# Fitting a helical minibinder to a TerB family protein

Nonpolar side chains pack well when they are hidden from water, while charged ones need water or a polar partner. A binder for this bacterial TerB family tellurite resistance protein has to satisfy both, because the largely helical site mixes aromatic and aliphatic residues with acidic and basic ones.

Target sequence: MADEQRLGRDVFIALAAVGWADGNLEQEEADAIVQLAAEEGLELDEIAEIEKATQKPVEVGKIDTSKMDKADRLFAYAVAAWVARVDGHVSPEEITALNKIAKALRLPDKPRELADRIAIEVGKLNGEDGAKPGFYDLPKLRRAIIAGLVRSRAMKAKASS

The starting design is an 82-residue minibinder with two helices: MSEEEAMREVEEEYRRKMRKLGEDSRAFAEAIRREAEKTEDEEIRELLRELMVKLREFFERLSEYKFRRFEEKMREIREASQ

Computed backbone of the complex, before any changes:
Amino acid sequence: MADEQRLGRDVFIALAAVGWADGNLEQEEADAIVQLAAEEGLELDEIAEIEKATQKPVEVGKIDTSKMDKADRLFAYAVAAWVARVDGHVSPEEITALNKIAKALRLPDKPRELADRIAIEVGKLNGEDGAKPGFYDLPKLRRAIIAGLVRSRAMKAKASS
Amino acid sequence: MSEEEAMREVEEEYRRKMRKLGEDSRAFAEAIRREAEKTEDEEIRELLRELMVKLREFFERLSEYKFRRFEEKMREIREASQ
Repeated sequence: MADEQRLGRDVFIALAAVGWADGNLEQEEADAIVQLAAEEGLELDEIAEIEKATQKPVEVGKIDTSKMDKADRLFAYAVAAWVARVDGHVSPEEITALNKIAKALRLPDKPRELADRIAIEVGKLNGEDGAKPGFYDLPKLRRAIIAGLVRSRAMKAKASS
Repeated sequence: MSEEEAMREVEEEYRRKMRKLGEDSRAFAEAIRREAEKTEDEEIRELLRELMVKLREFFERLSEYKFRRFEEKMREIREASQ
């Protein structure tokens, strides 16, 4: 039976690192990262770590690839490269961050180059009409996710007492 | 704003987001196919095939989530009108 595909915390940490590449993580990128983590069903403390990583520059050394196969590592990198191009552009700082992520994922050069070309082709769609429908209503989505995290933590605390 | 206007806005937002998601999903699939056609390395071709599967599942799960959120927003609007 084929393994069920689940994205781990470390994929989302890699995404946050890319978002911080130029010293600023755009709210749209931060919200997309947190929303995708919540949709994957990560534990609330893992989601909180990921949200924290979207609020301050993150260290890629926290990525643990010892249990990821080559396809998992390629997938994580491809998604990070795609998110880096969400506005149709990639900065020199984001390129540097992607280089660090590829090293942390121990991704061989050739698969990495393929993922970069793929992300570039997909990224060409993002700037064509100037319209950014956005993946989210950023202020509302962020507030809803944070409120959900706070409510879940309060329910855990009451259930433990 | 009227119930009908609020529901129309939620529906328009959902359609826009799903259109973009579909565009990105199709672009990924096409780009992967093009790379797989270029390579003569069977190991790389198989890796690209595995990437395709993972990305398809990723986009399907995201699509399912956005549909559920859309349904919840519509329900909330109807309940607020009662």

Every structure and binding outcome here comes from computation, and none from measurement. Each variant is made from the working design, the best so far, and compared with it.

## L51Q

Binder Leu51, in the second helix, packs against target Leu74 and Phe75. With L51Q, predicted affinity falls.

The variant has no reliable docked structure, so its contacts cannot be read. A polar amide is probably a poor partner for this nonpolar patch. Leu51 stays.

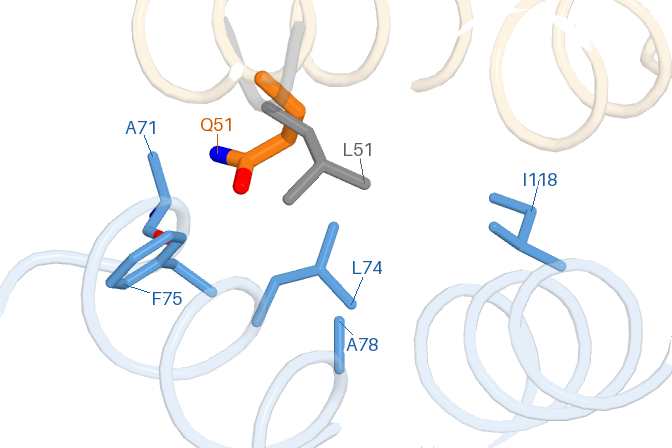
L51Q, laid onto the earlier design's pose near target Leu74, Phe75 and Ala78, with the old side chain gray, the new one orange and target residues blue. These views use one predicted model apiece and draw its polar contacts as dashes; only those that persist from model to model count as bonds in the text.

## R61L

Binder Arg61, further along that helix, forms a salt bridge with target Glu40. The binding outlook for R61L is strongly positive in the model.

Leu61 packs against target Leu36, Glu39 and Glu40. The binder shifts, bringing its Lys54 and Glu57 onto target Leu7 and its Ile44 onto target Leu114. An exposed salt bridge often contributes little, since water already solvates both charges. Compact packing, including against the glutamates' methylene groups, seems worth more here. R61L enters the working design.

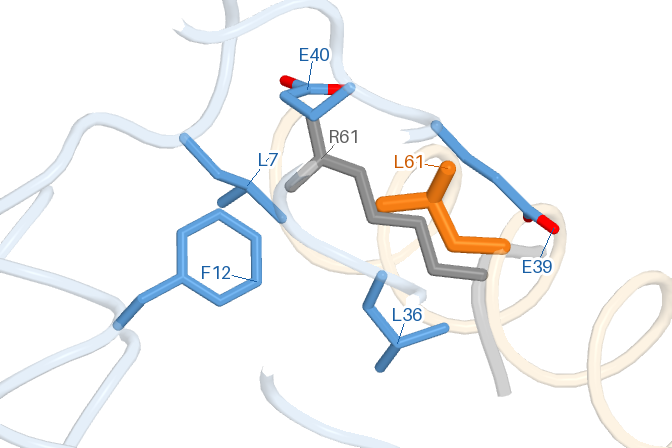
R61L near target Leu36, Glu39 and Glu40, with the old binder laid onto the new pose.

## F28A

Binder Phe28, in the first helix, lies against target Trp82, Ile118 and Val122. Set against the working design, F28A is predicted to bind far more weakly.

Ala28 only grazes target Val122, and the pose shifts, with binder Lys54 leaving target Leu7. A methyl group presumably cannot fill the space the ring occupied. Phe28 is kept.

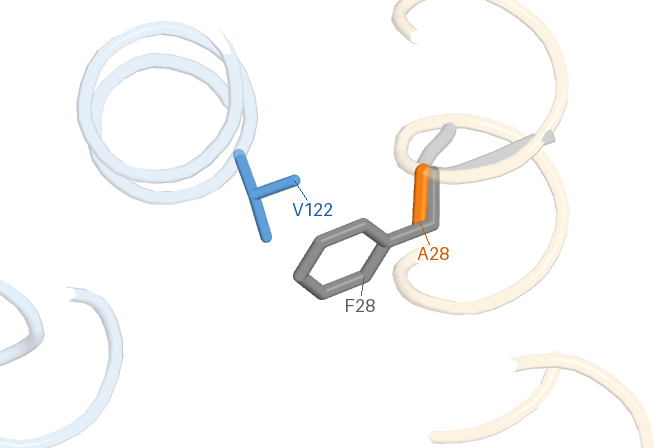
F28A beside target Val122, with the old binder laid onto the new pose.

## R26I, V53E and F58V

Binder Arg26 has no consistent target contact, Val53 rests on target Arg6, and Phe58 packs against target Leu36, Phe75 and Val79. Should all three edits be made, recognition of the target is expected to deteriorate sharply.

No dependable pose emerges. Losing the ring at 58 is a plausible cause, as is adding a charge at 53, but the effects cannot be separated. None of the edits is kept.

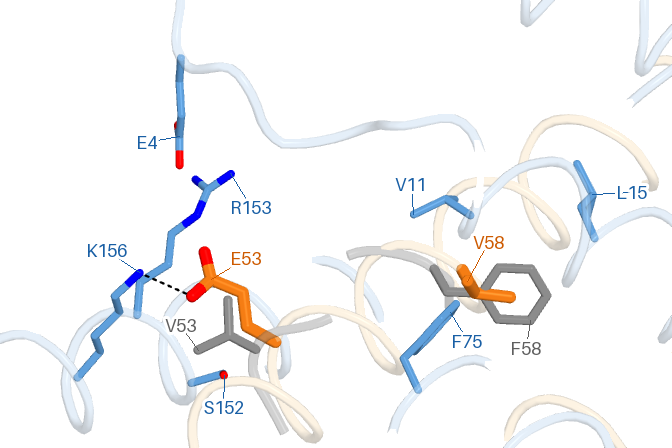
F58V and V53E, with target residues including Glu4, Val11, Leu15 and Phe75.

## E35D, F59W and E64D

Binder Glu35 packs on target Leu114 and Ile118 and forms a salt bridge with Arg117. Binder Phe59 touches target Trp82, and binder Glu64 sits near the like-charged target Glu39. The computed consequence of these edits for complex formation is a loss.

In a shifted pose, Asp35 loses the salt bridge and most of the packing, Trp59 still meets target Trp82, and Asp64 has no lasting contact. The shorter reach of aspartate at 35 may be responsible, though this variant cannot isolate it. The working design stands.

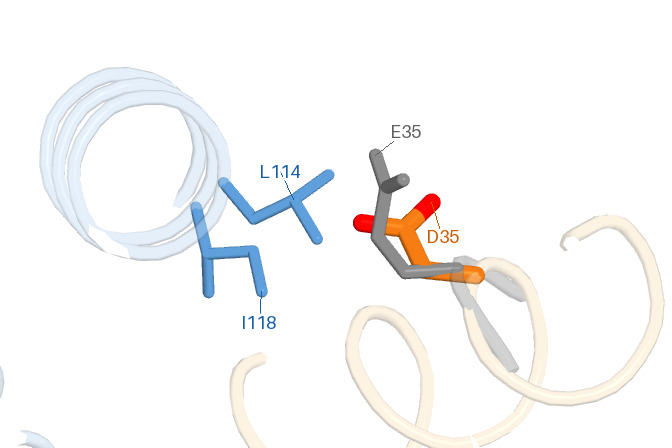
E35D near target Leu114 and Ile118, with the old binder laid onto the new pose.

## K73A

Binder Lys73, late in the second helix, makes no stable contact with the target. K73A brings a gain in predicted affinity.

Ala73 packs against target Arg142. As the pose shifts, binder Glu13 reaches target Leu141 and binder Lys17 forms a salt bridge with target Asp137. Removing a long, positive side chain near an arginine probably lets the surfaces approach more closely. K73A is carried forward.

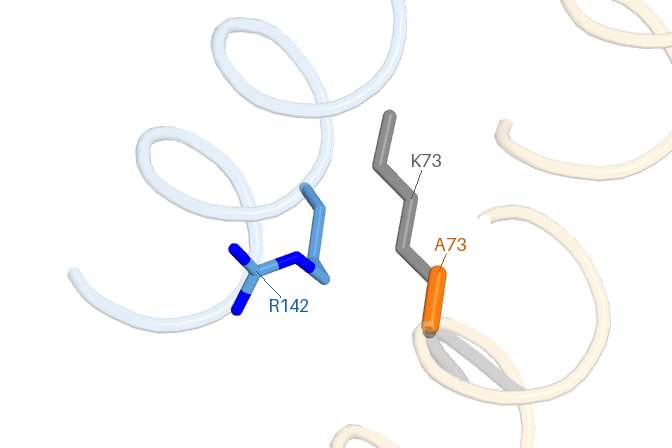
K73A beside target Arg142, with the old binder laid onto the new pose.

## I77L

Binder Ile77 only brushes target Ile145, Ile146 and Leu149. For I77L, the modelled binding outlook is about neutral.

Leu77 packs against target Gly148. Rearranging the branches of a loosely held side chain seems to matter little, and Ile77 remains.

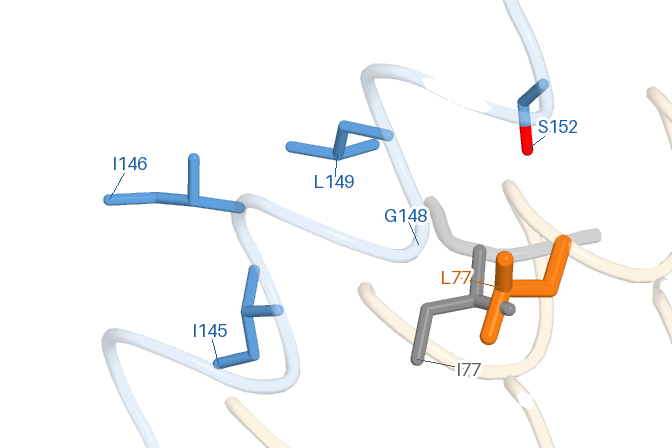
I77L among target Ile145, Ile146, Gly148 and Leu149.

## E64Y

Binder Glu64 lies close to target Glu39, another negative charge. The E64Y variant is essentially indistinguishable from the working design in predicted binding.

Tyr64 packs on target Glu39, while binder Arg68 loses its packing on that residue. The changes may cancel, or the repulsion may have been weak to begin with. The edit is not adopted.

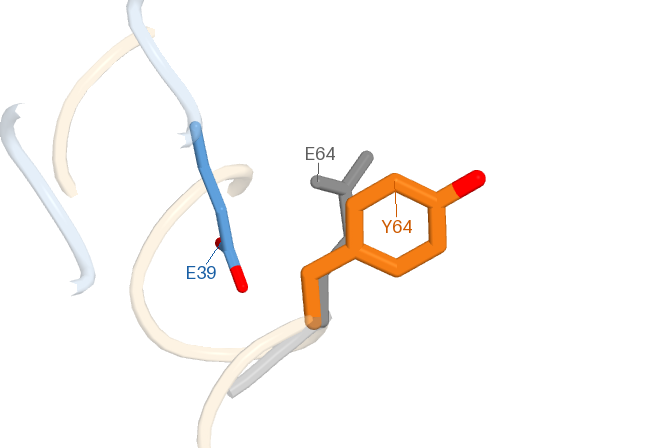
E64Y beside target Glu39.

## L61F

In the working design, binder Leu61 packs on target Glu39 and Glu40. If it becomes phenylalanine, the model expects recognition to deteriorate greatly.

Phe61 keeps those neighbors and adds target Leu36. However, binder Lys54 loses its hydrogen bond to the backbone of target Arg6, and binder Lys54 and Glu57 both leave target Leu7. The rigid ring may pry this part of the interface apart. Together with R61L, this suggests that position 61 suits a moderately sized aliphatic group. Leu61 stays.

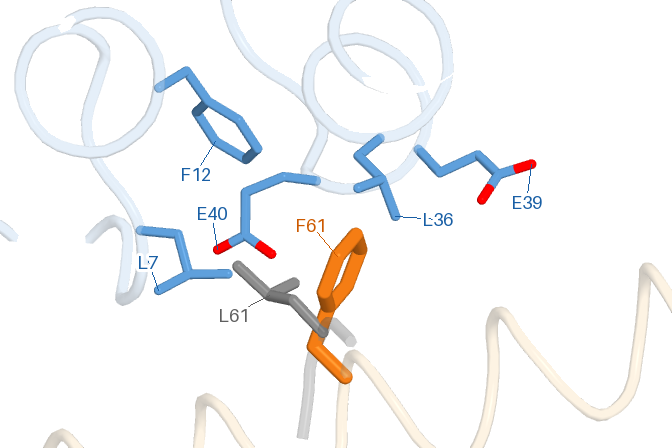
L61F among target Leu7, Leu36, Glu39 and Glu40.

## K54Q

Binder Lys54 packs along target Leu7, Ala71, Asp72 and Phe75, forms a salt bridge with Asp72 and hydrogen-bonds to the backbone of Arg6. The predicted effect of K54Q on complex formation is unfavorable.

Gln54 preserves the backbone bond and most of the packing, but offers target Asp72 only a neutral hydrogen bond. The distant salt bridge from binder Lys17 to target Asp137 also disappears. Unlike at position 61, the charge here appears valuable, perhaps because the surrounding packing holds it in place. Lys54 is retained.

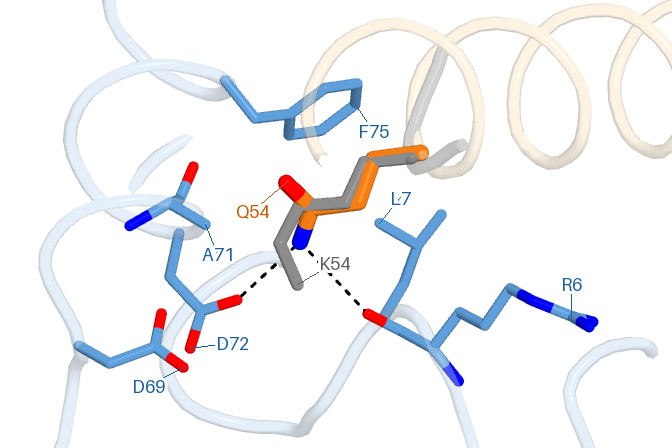
K54Q with target Arg6, Leu7, Ala71, Asp72 and Phe75.

## F28H, E64P and A80I

Binder Phe28 packs on target Trp82, Ile118 and Val122, binder Glu64 lies near target Glu39, and binder Ala80 makes a backbone hydrogen bond to target Arg153. Together, these edits leave predicted affinity about level.

His28 keeps target Trp82 and Val122 but loses Ile118. Pro64 has no persistent contact, and Ile80 packs on target Leu149. Histidine may preserve enough of a flat ring to succeed where alanine does not, although gains and losses could be masking each other. These edits are set aside.

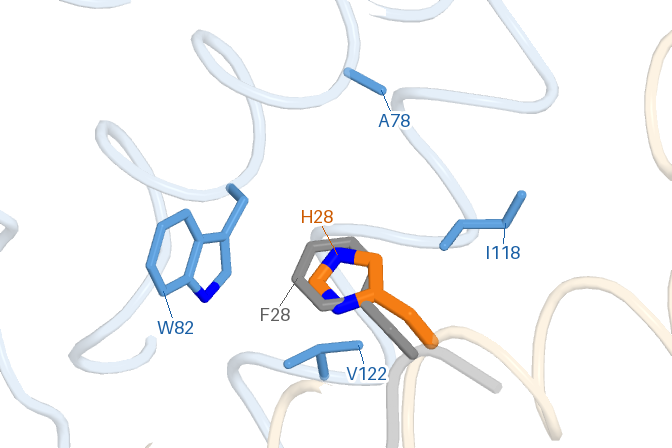
F28H among target Ala78, Trp82, Ile118 and Val122.

## I77M

Binder Ile77 is still only in glancing contact with target Ile145, Ile146 and Leu149. The computed binding outlook for I77M is roughly unchanged.

Met77 packs on target Gly148 and Leu149, and binder Ala80 gains a backbone hydrogen bond to target Lys156. As with leucine, new contacts bring no clear benefit, so this position seems tolerant of similar nonpolar residues. Ile77 stays.

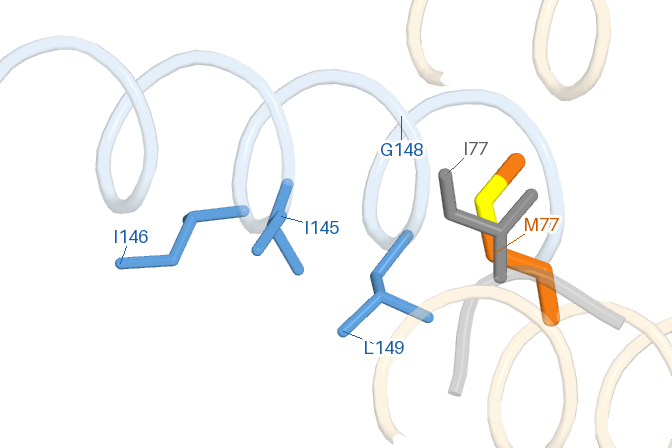
I77M near target Ile145, Ile146, Gly148 and Leu149.

## Y65W

Binder Tyr65 covers target Ala32, Gln35 and Leu36. Compared with the working design, Y65W is predicted to bind about equally well.

Trp65 covers the same residues, suggesting that either ring suffices. A new salt bridge from binder Arg16 to target Asp129 yields no evident advantage. Tyr65 is kept.

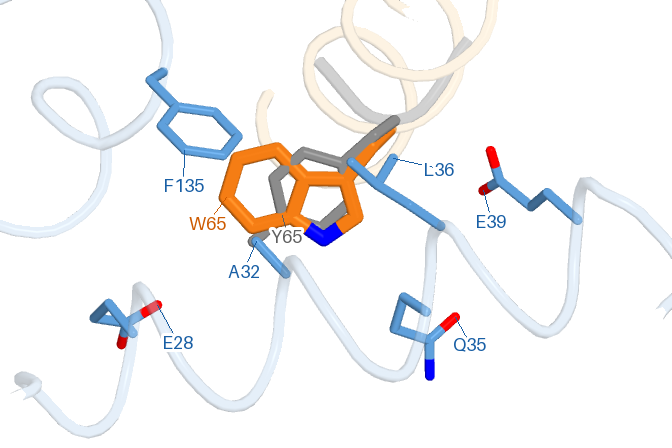
Y65W with target Ala32, Gln35 and Leu36.

## L51Y

Binder Leu51 rests on target Leu74 and Phe75. Should it become tyrosine, predicted recognition of the target worsens considerably.

Tyr51 keeps both contacts and reaches target Ala78. Yet binder Lys54 loses its hydrogen bond to the backbone of target Arg6, and binder Phe58 leaves target Leu36. The larger ring and its hydroxyl probably fit this nonpolar spot badly. Taken with L51Q, the result suggests that both size and polarity matter. Leu51 remains.

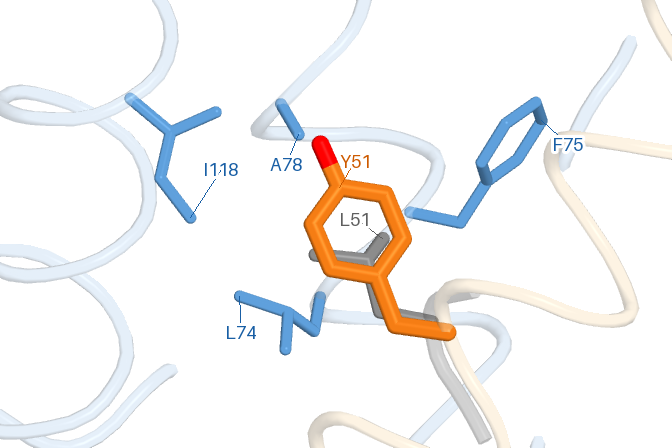
L51Y among target Leu74, Phe75, Ala78 and Ile118.

## K20R, E57H and A80V

Binder Lys20 hydrogen-bonds to target Asn126 and the backbone of Leu125. Binder Glu57 packs on target Arg6, Leu7 and the like-charged Glu40, and binder Ala80 makes a backbone hydrogen bond to target Arg153. For complex formation, the modelled result of these edits is a gain.

Arg20 packs on target Asn126 and Pro133 and hydrogen-bonds to the backbone of Ala131. His57 packs on target Gln5, Leu7 and Glu40, with a hydrogen bond to Glu40 replacing the repulsion. Val80 keeps the backbone bond and adds packing on target Leu149 and Val150. Each change is chemically plausible, but none can be credited alone. All three are carried forward.

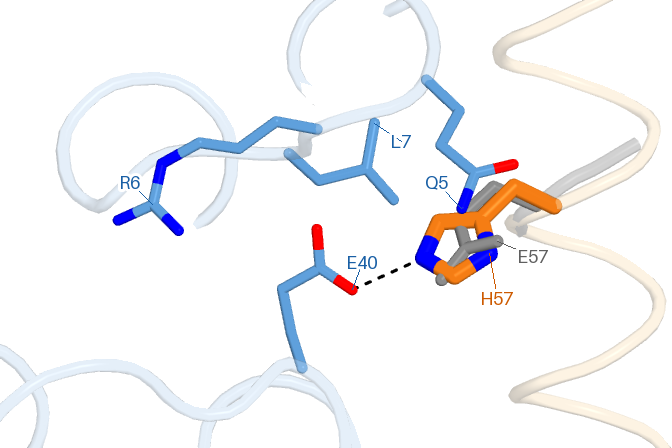
E57H with target Gln5, Arg6, Leu7 and Glu40.

## What this target wants from a binder

The best design carries K20R, E57H, R61L, K73A and A80V. Its interface is modelled with confidence, and it is predicted to bind far better than the starting design.

Its sequence is: MSEEEAMREVEEEYRRKMRRLGEDSRAFAEAIRREAEKTEDEEIRELLRELMVKLRHFFELLSEYKFRRFEEAMREIREVSQ

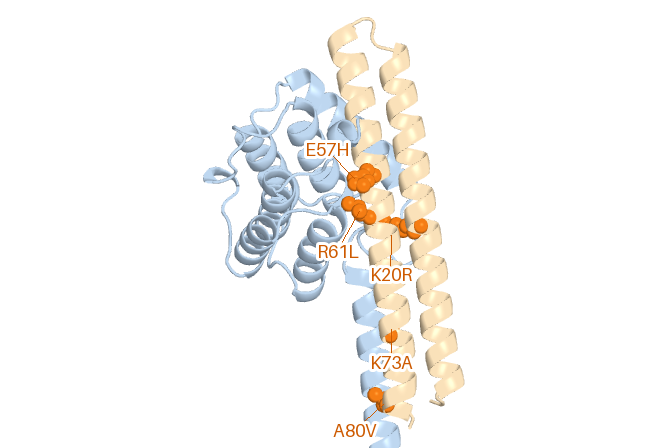
The final complex, with the target pale blue, the binder pale orange and the side chains that differ from the start as orange spheres.

The predictions favor a closely fitted nonpolar core. Binder position 28 suits a ring against target Trp82, Ile118 and Val122, and position 51 suits leucine against target Leu74 and Phe75. Position 61 prefers leucine beside target Glu39 and Glu40. Binder Phe58, on target Leu36, Phe75 and Val79, also looks central, though it is never edited alone.

Around that core, the predictions favor lysine at binder position 54, paired with target Asp72, and a small, uncharged residue at 73, facing target Arg142. Binder Arg20, His57 and Val80 are supported as a group, and Glu35 is tentatively worth keeping for its reach to target Arg117. Positions 64, 65 and 77 show little preference among the residues tried.

The changes to avoid are stripping the ring from 28, putting a polar group at 51, neutralizing 54, and placing aromatic bulk at 51 or 61. At this site, a side chain can touch more of the target and still lower predicted affinity, apparently by displacing its neighbors.